# Designing a nanobody against a Curtobacterium ABM domain protein

The target is an ABM domain-containing protein from an unclassified Curtobacterium, possibly just one domain of it.

Target sequence: MTELIVVVATLRPKQGSAEALSALVEQYVPVGQQDEGNLRYALHEAGEGILVMLEQWRDQQALEAHGANPAFTEFSTAAKDLLDGPLEVKVLRPRPLGDTAKGAL

Starting nanobody: QVQLQESGGGLVQAGGSLRLSCAASGSVLSLSSNGWYRQAPGKQRELVAVIFGGGTYYADSVKGRFTISRDNAKNTVYLQMDSLRPEDTAVYYCNALSIKGSTKLYWGQGTQVTVSS

Backbone model:
């Protein structure tokens, strides 16, 4: 059964690493957006150098293939040295309510 | 310490080709990603192409005409630029992110590309 998958990923830089993290993400995001089944891959700033990715994937298989892509593996390895703690990932299933334009992605 | 040096720029007629090189040097070098950017006079710097773990990205304005590649043995990233247009005139910069030890973004000094009509 095919379900849209929403991901919220939060990247918290180590002290002194915000510029390097931002540069790494700037270069990776356009590459990651090309993964098959990616519907949205949008970078956001949350202040203090914290970055948040809002993602939409066609299905679970597309998300799993993304995680196995060598480009993502290289990104995640490089990011590990820049992050304060782990990459915070929440994998979400939409629960549409109300107006379709406002309540569903 | 990593140093990046661009080369291969110059003056070329519209429709021509150039190959830019970005050679990295230093005592410890482990590059995870490389990008080519360009900046025309009076404009903001724009991302042109990226190579990242074998994946690539190209700006719409250069897709199909430019090709990024990397030779890890030579610590060199290339930008093959074909079917050049006057709009491609800019200073081209490469960058790289070192992930070993200290995290740092490195930029080259830039190479001028001028495409005459």
């Amino acid at each position: 059964m095919t379900e849209l998958i929403v991901v919220v990923a939060t990247l918290r830089p180590k002290q002194g690493s915000a510029e390097a993290l931002s540069a790494l993400v700037e270069q990776y995001v356009p590459v990651g957006q090309q993964d098959e089944g990616n519907l949205r891959y949008a970078l956001h700033e949350a202040g203090e150098g914290i970055l948040v990715m809002l993602e939409q994937w066609r299905d679970q298989q597309a998300l799993e293939a993304h995680g196995a892509n060598p480009a993502f593996t290289e990104f995640s390895t490089a990011a590990k040295d820049l992050l304060d703690g782990p990459l915070e990932v929440k994998v979400l299933r939409p629960r549409p309510l109300g107006d379709t334009a406002k309540g569903a992605l | 310490q990593v140093q990046l040096q661009e080369s291969g720029g110059g003056l070329v007629q519209a429709g021509g080709s150039l190959r830019l090189s970005c050679a990295a040097s230093g005592s410890v070098l482990s590059l995870s990603s490389n990008g080519w950017y360009r900046q025309a006079p009076g404009k903001q710097r724009e991302l042109v192409a990226v190579i990242f773990g074998g994946g690539t990205y190209y700006a719409d304005s250069v897709k199909g005409r430019f090709t990024i590649s990397r030779d890890n043995a030579k610590n060199t990233v290339y930008l093959q630029m074909d079917s050049l247009r006057p709009e491609d005139t800019a200073v081209y910069y490469c960058n790289a992110l070192s992930i070993k030890g200290s995290t740092k973004l490195y930029w080259g000094q830039g190479t001028q590309v001028t495409v005459s009509s």

The site is mostly helical, drawing on target residues from E19 to D35 and from N69 to L82. Numbering runs sequentially along each chain, without an antibody scheme. All structures and binding effects here come from computation, not experiment.

Each round makes substitutions in the best nanobody so far, called the reference.

## Round 1: What does L to M at position 31 do?

Predicted binding is unchanged, so the starting design remains the reference. In CDR1, leucine only grazes target E74 and methionine makes no lasting contact, suggesting that this position contributes little.

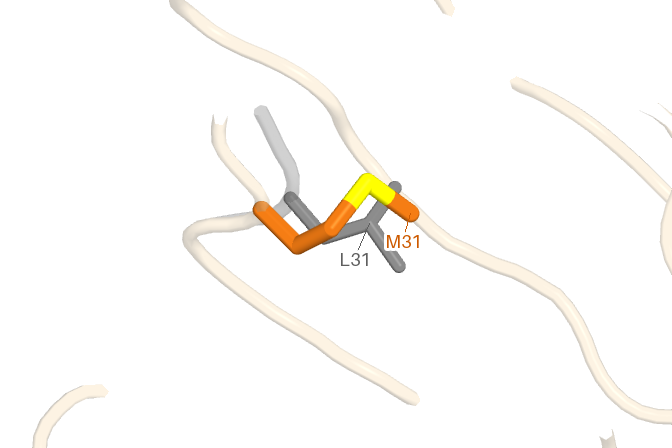
L to M at position 31, old side chain gray and new orange; target residues, blue in other close-ups, are too distant to appear. These views use one predicted model apiece and draw its polar contacts as dashes; the text follows the consensus of the predictions, so the two can differ.

## Round 2: How does Y to A at position 57 fare?

It ranks better and becomes the reference. Both side chains rest against target P30 from CDR2, so a methyl group seems sufficient there. Binder G53 loses its backbone hydrogen bond to target E74, and the contacts do not explain the gain.

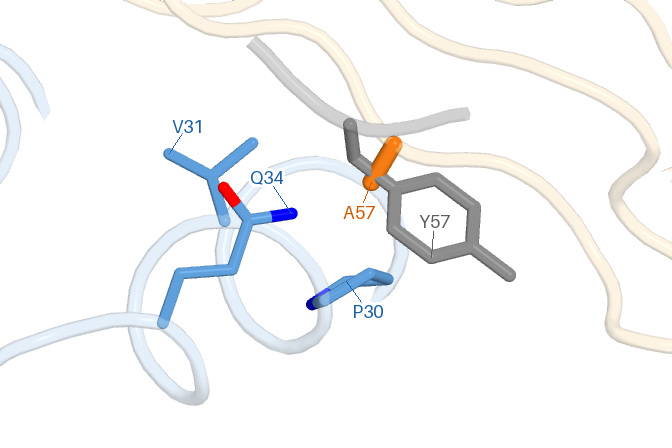
Y to A at position 57, with target P30, V31 and Q34.

## Round 3: Does T to K at position 56 matter?

The substitution is predicted to be harmless, but is not kept. Either residue hydrogen-bonds to target Q34 through the CDR2 backbone, which probably makes the side chain unimportant.

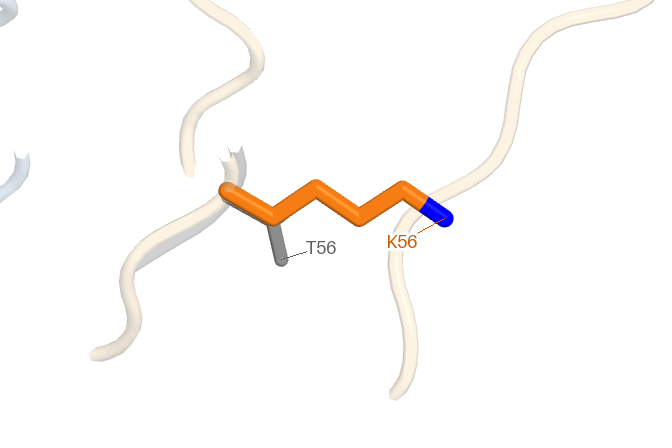
T to K at position 56, with no target residue near enough to draw.

## Round 4: What about A to N at position 57 with T to V at position 103?

The pair scores below the reference and is dropped. Asparagine, like alanine, touches target P30. In CDR3, valine lies against target A78, D81 and L82 but lacks the hydroxyl that threonine bonds to the A78 backbone. Binder T56 also loses its bond to target Q34. Either loss could contribute.

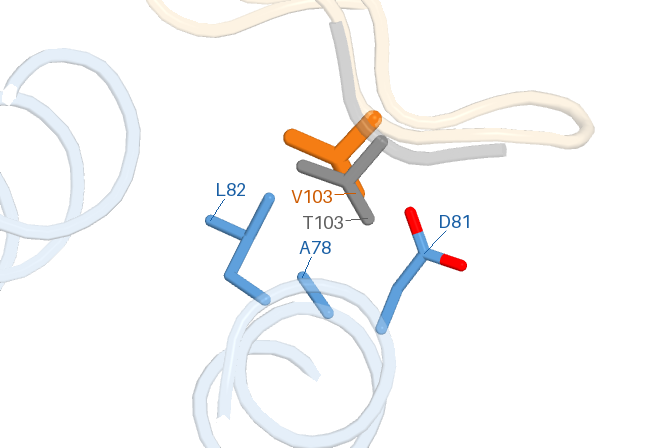
T to V at position 103, with target A78, D81 and L82.

## Round 5: What follows from N to L at position 34 and L to E at position 105?

Predicted binding is reduced, and the reference stands. CDR1 position 34 loses a faint contact with target Q27. In CDR3, leucine covers target E19, A20 and A23, whereas glutamate only brushes A23 and Q27. A negative charge plausibly suits this acidic and nonpolar patch poorly, though neither substitution is tested alone.

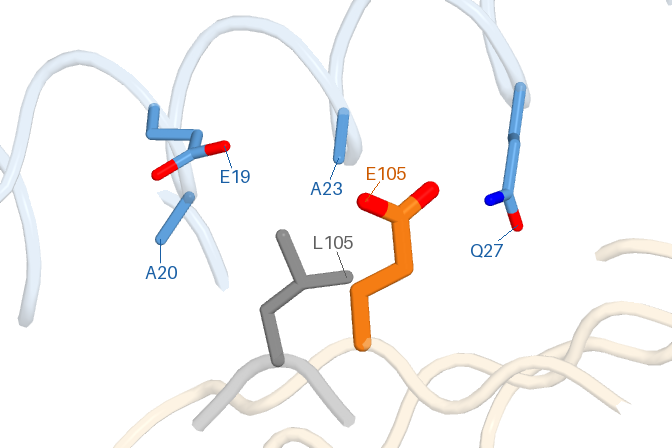
L to E at position 105, with target E19, A20, A23 and Q27.

## Round 6: How do N to G at position 34 and G to F at position 55 compare?

They rank about level with the reference, which stays. Position 34 still skims target Q27. In CDR2, phenylalanine settles against target V31 and A71, where glycine hardly reaches V31, yet the pair shows no net benefit.

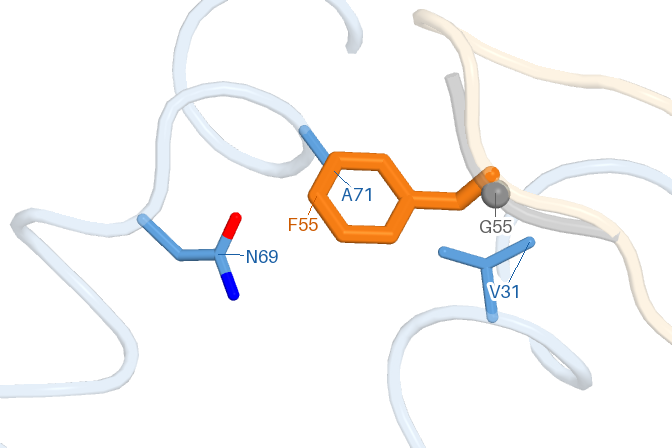
G to F at position 55, with target V31, N69 and A71.

## Round 7: What do I to V at position 99 and S to N at position 102 change?

These CDR3 substitutions leave predicted binding unchanged and are not kept. The shorter valine preserves isoleucine's contact with target A78, while position 102 stays at the fringe of target D81. An extra hydrogen bond from binder T103 to D81 brings no evident advantage.

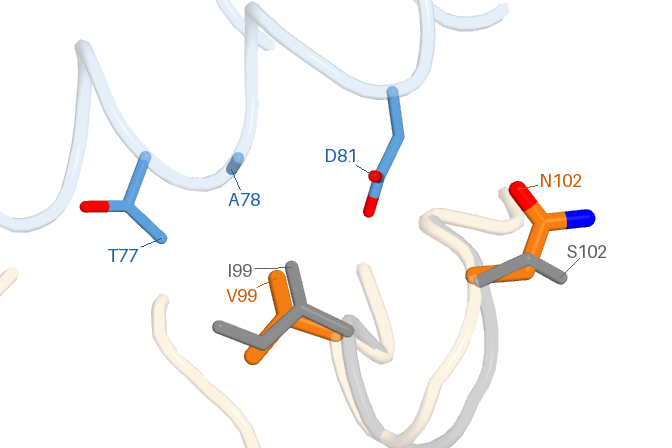
I to V at position 99 and S to N at position 102, with target T77, A78 and D81.

## Round 8: What about S to N at position 32 with I to F at position 99?

This design scores above the reference and replaces it. In CDR1, asparagine hydrogen-bonds to target E74, where the reference's serine has no stable contact. Isoleucine meets only target A78, but phenylalanine also reaches L24 and E74, while binder F52 loses its E74 contact. The ring may fill the space between helices more fully, though the credit cannot be divided.

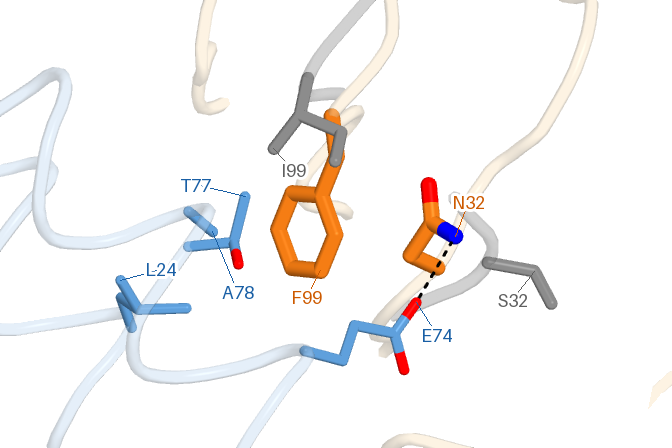
I to F at position 99 and S to N at position 32, with target L24, E74, T77 and A78.

## Round 9: How do V to L at position 50 and S to D at position 102 fare?

Together they are predicted to be harmful and are discarded. In CDR2, leucine adds target P30 and V31 to valine's Q27 contact, but binder Y37, T56 and T103 each lose a hydrogen bond. Aspartate gives up serine's light touch on target D81. Extra bulk may shift the interface, or the two acids may repel.

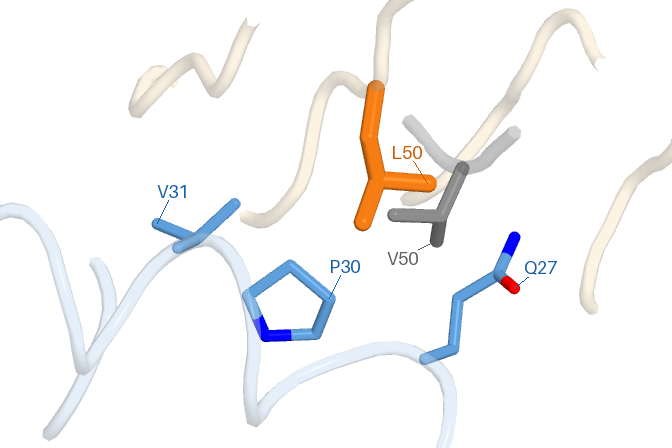
V to L at position 50, with target Q27, P30 and V31.

## Round 10: What does G to R at position 35 do?

It ranks far worse, so glycine stays. This CDR1 glycine lies just within reach of target Q27. With arginine, the nanobody cannot be reliably placed on the target, possibly because there is no room for a long, charged side chain.

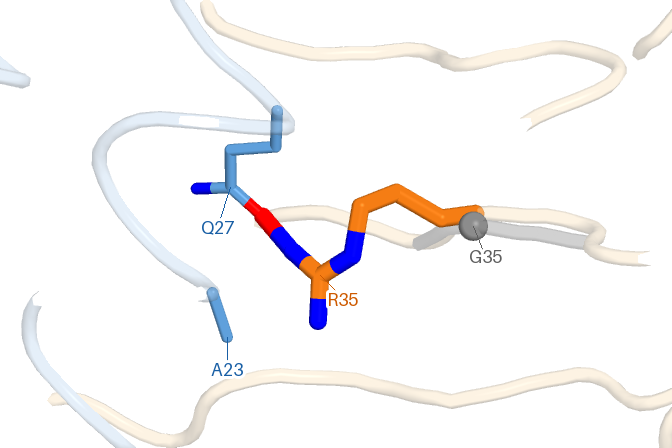
G to R at position 35, with target A23 and Q27.

## Round 11: Does V to S at position 50 matter?

Predicted binding is unchanged, and valine is retained. Serine still sits against target Q27 and adds a hydrogen bond to its backbone, perhaps compensating for the smaller nonpolar surface.

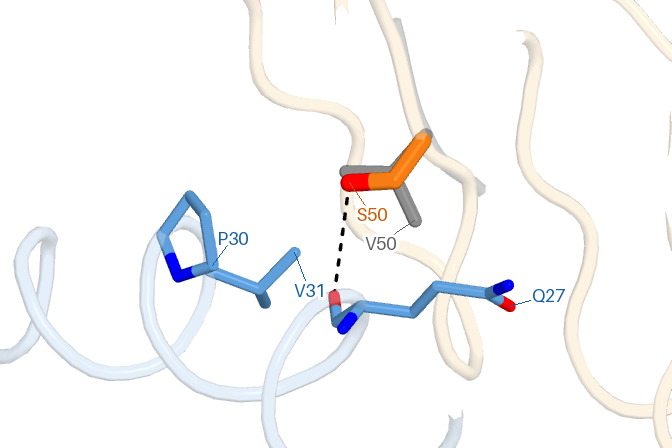
V to S at position 50, with target Q27, P30 and V31.

## Round 12: What follows from N to L at position 34 and G to R at position 55?

Predicted binding is improved, and both enter the reference. Position 34 remains marginal to target Q27. Where glycine only grazes target V31, arginine lies along it, forms a salt bridge with D35 and hydrogen-bonds to N69. Binder Y37 and L47 also close in on target Q27. Arginine's nonpolar stem and charged tip offer a likely explanation, although leucine may contribute.

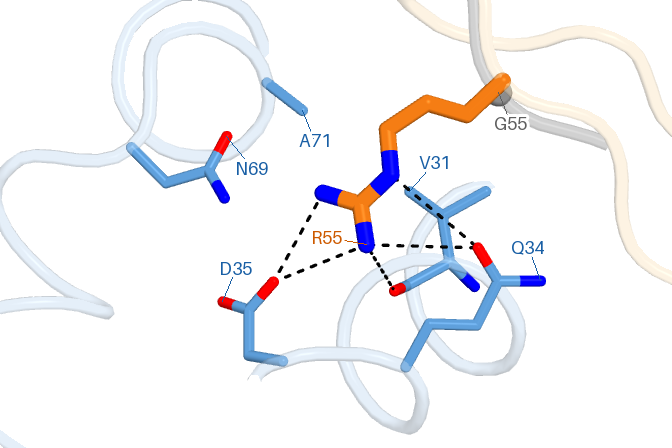
G to R at position 55, with target V31, Q34, D35, N69 and A71.

## Round 13: How do T to E at position 56 and L to K at position 105 compare?

They score far below the reference and are dropped. Position 56 keeps its backbone bond to target Q34. Lysine forms a salt bridge with target E19 but forfeits leucine's packing across E19, A20 and A23. As in round 5, charge seems a poor replacement for nonpolar contact, though the new glutamate could also hurt.

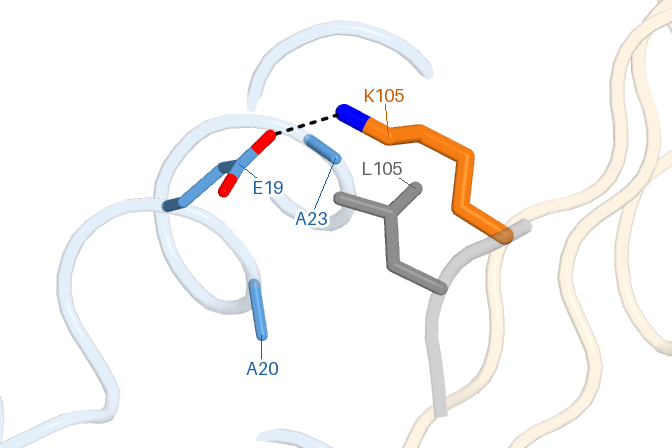
L to K at position 105, with target E19, A20 and A23.

## Round 14: What do R to V at position 55 and T to K at position 103 change?

The design ranks worse, leaving the reference in place. Valine keeps the contact with target V31 but cannot make arginine's bonds to D35 and N69. Lysine loses threonine's hold on target A78, D81 and L82. Either set of losses could explain the decline.

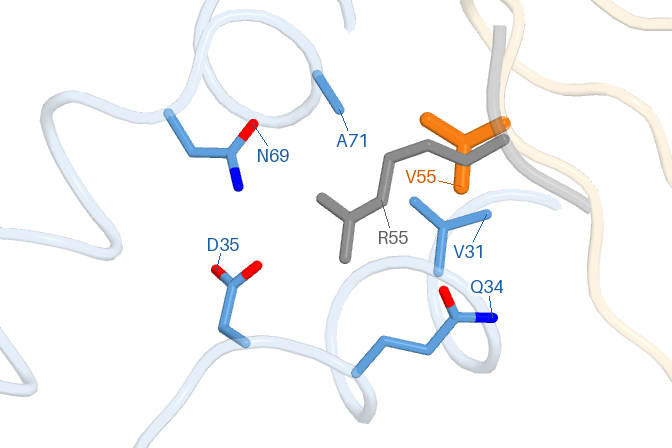
R to V at position 55, with target V31, Q34, D35, N69 and A71.

## Round 15: How does S to D at position 33 fare?

It is predicted to be harmless, though it is not adopted. The CDR1 serine's hydrogen bond to target Q27 disappears, aspartate sits near the similarly charged target E74, and binder N32 loses its bond there. New contacts, including a backbone bond from binder G35 to target Q27, may offset these costs.

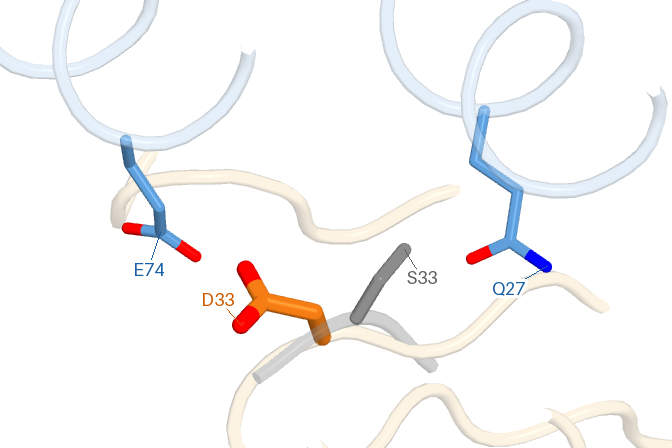
S to D at position 33, with target Q27 and E74.

## Round 16: What about S to T at position 33 with V to L at position 50?

Predicted binding is reduced, and neither is kept. Threonine preserves the hydrogen bond to target Q27 and leucine preserves the packing, but binder Y37 no longer rests against Q27. Crowding is possible, since both side chains grow, but the contacts give no clear cause.

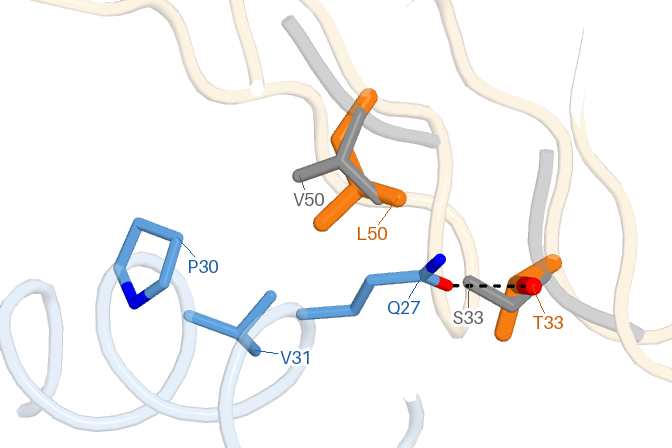
V to L at position 50 and S to T at position 33, with target Q27, P30 and V31.

## Round 17: What follows from F to L at position 52 and N to H at position 95?

The pair ranks far worse and is discarded. The CDR2 phenylalanine spans target L24, Q27, Y28 and F75, whereas leucine reaches only Y28. In CDR3, histidine keeps asparagine's hydrogen bond to target Q27. Losing the phenyl ring is the likelier cause, though histidine's bulk cannot be excluded.

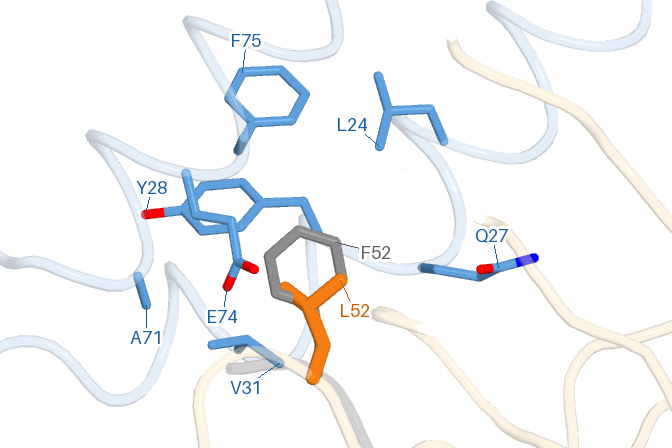
F to L at position 52, with target L24, Q27, Y28, V31, A71, E74 and F75.

## The final design and what the target favors

The best design is the reference from round 12, carrying N32, L34, R55, A57 and F99. It ranks far better than the start, and its interface is predicted with confidence.

Final nanobody: QVQLQESGGGLVQAGGSLRLSCAASGSVLSLNSLGWYRQAPGKQRELVAVIFGGRTAYADSVKGRFTISRDNAKNTVYLQMDSLRPEDTAVYYCNALSFKGSTKLYWGQGTQVTVSS

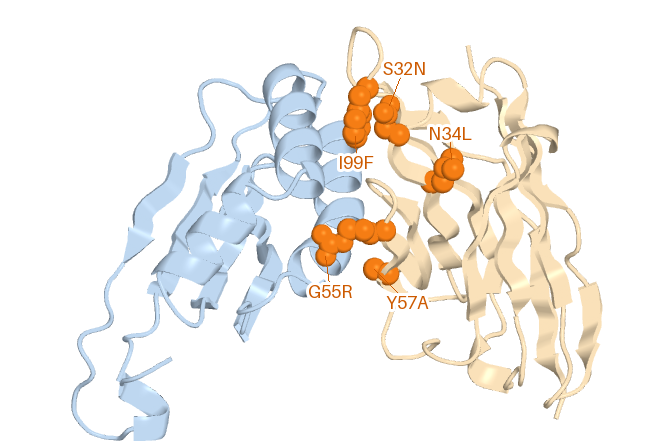
The final complex, target pale blue and binder pale orange, with side chains that differ from the start as orange spheres.

The predictions favor nonpolar cover on the target's helices: aromatic binder F52 against L24, Y28 and F75, binder F99 reaching L24 and A78, and binder L105 over A20 and A23. A small alanine at binder position 57 suffices against target P30.

They also favor well-placed polar groups. Binder S33, Y37 and N95 hydrogen-bond to target Q27, although the serine is replaceable. Binder T103 offers a hydroxyl to the target's A78 backbone, and binder R55 reaches target D35 and N69.

The clearest thing to avoid is arginine at binder position 35. Paired substitutions, whose effects cannot be separated, also argue against charge at 105, leucine at 50, and losing the ring at 52 or the threonine at 103.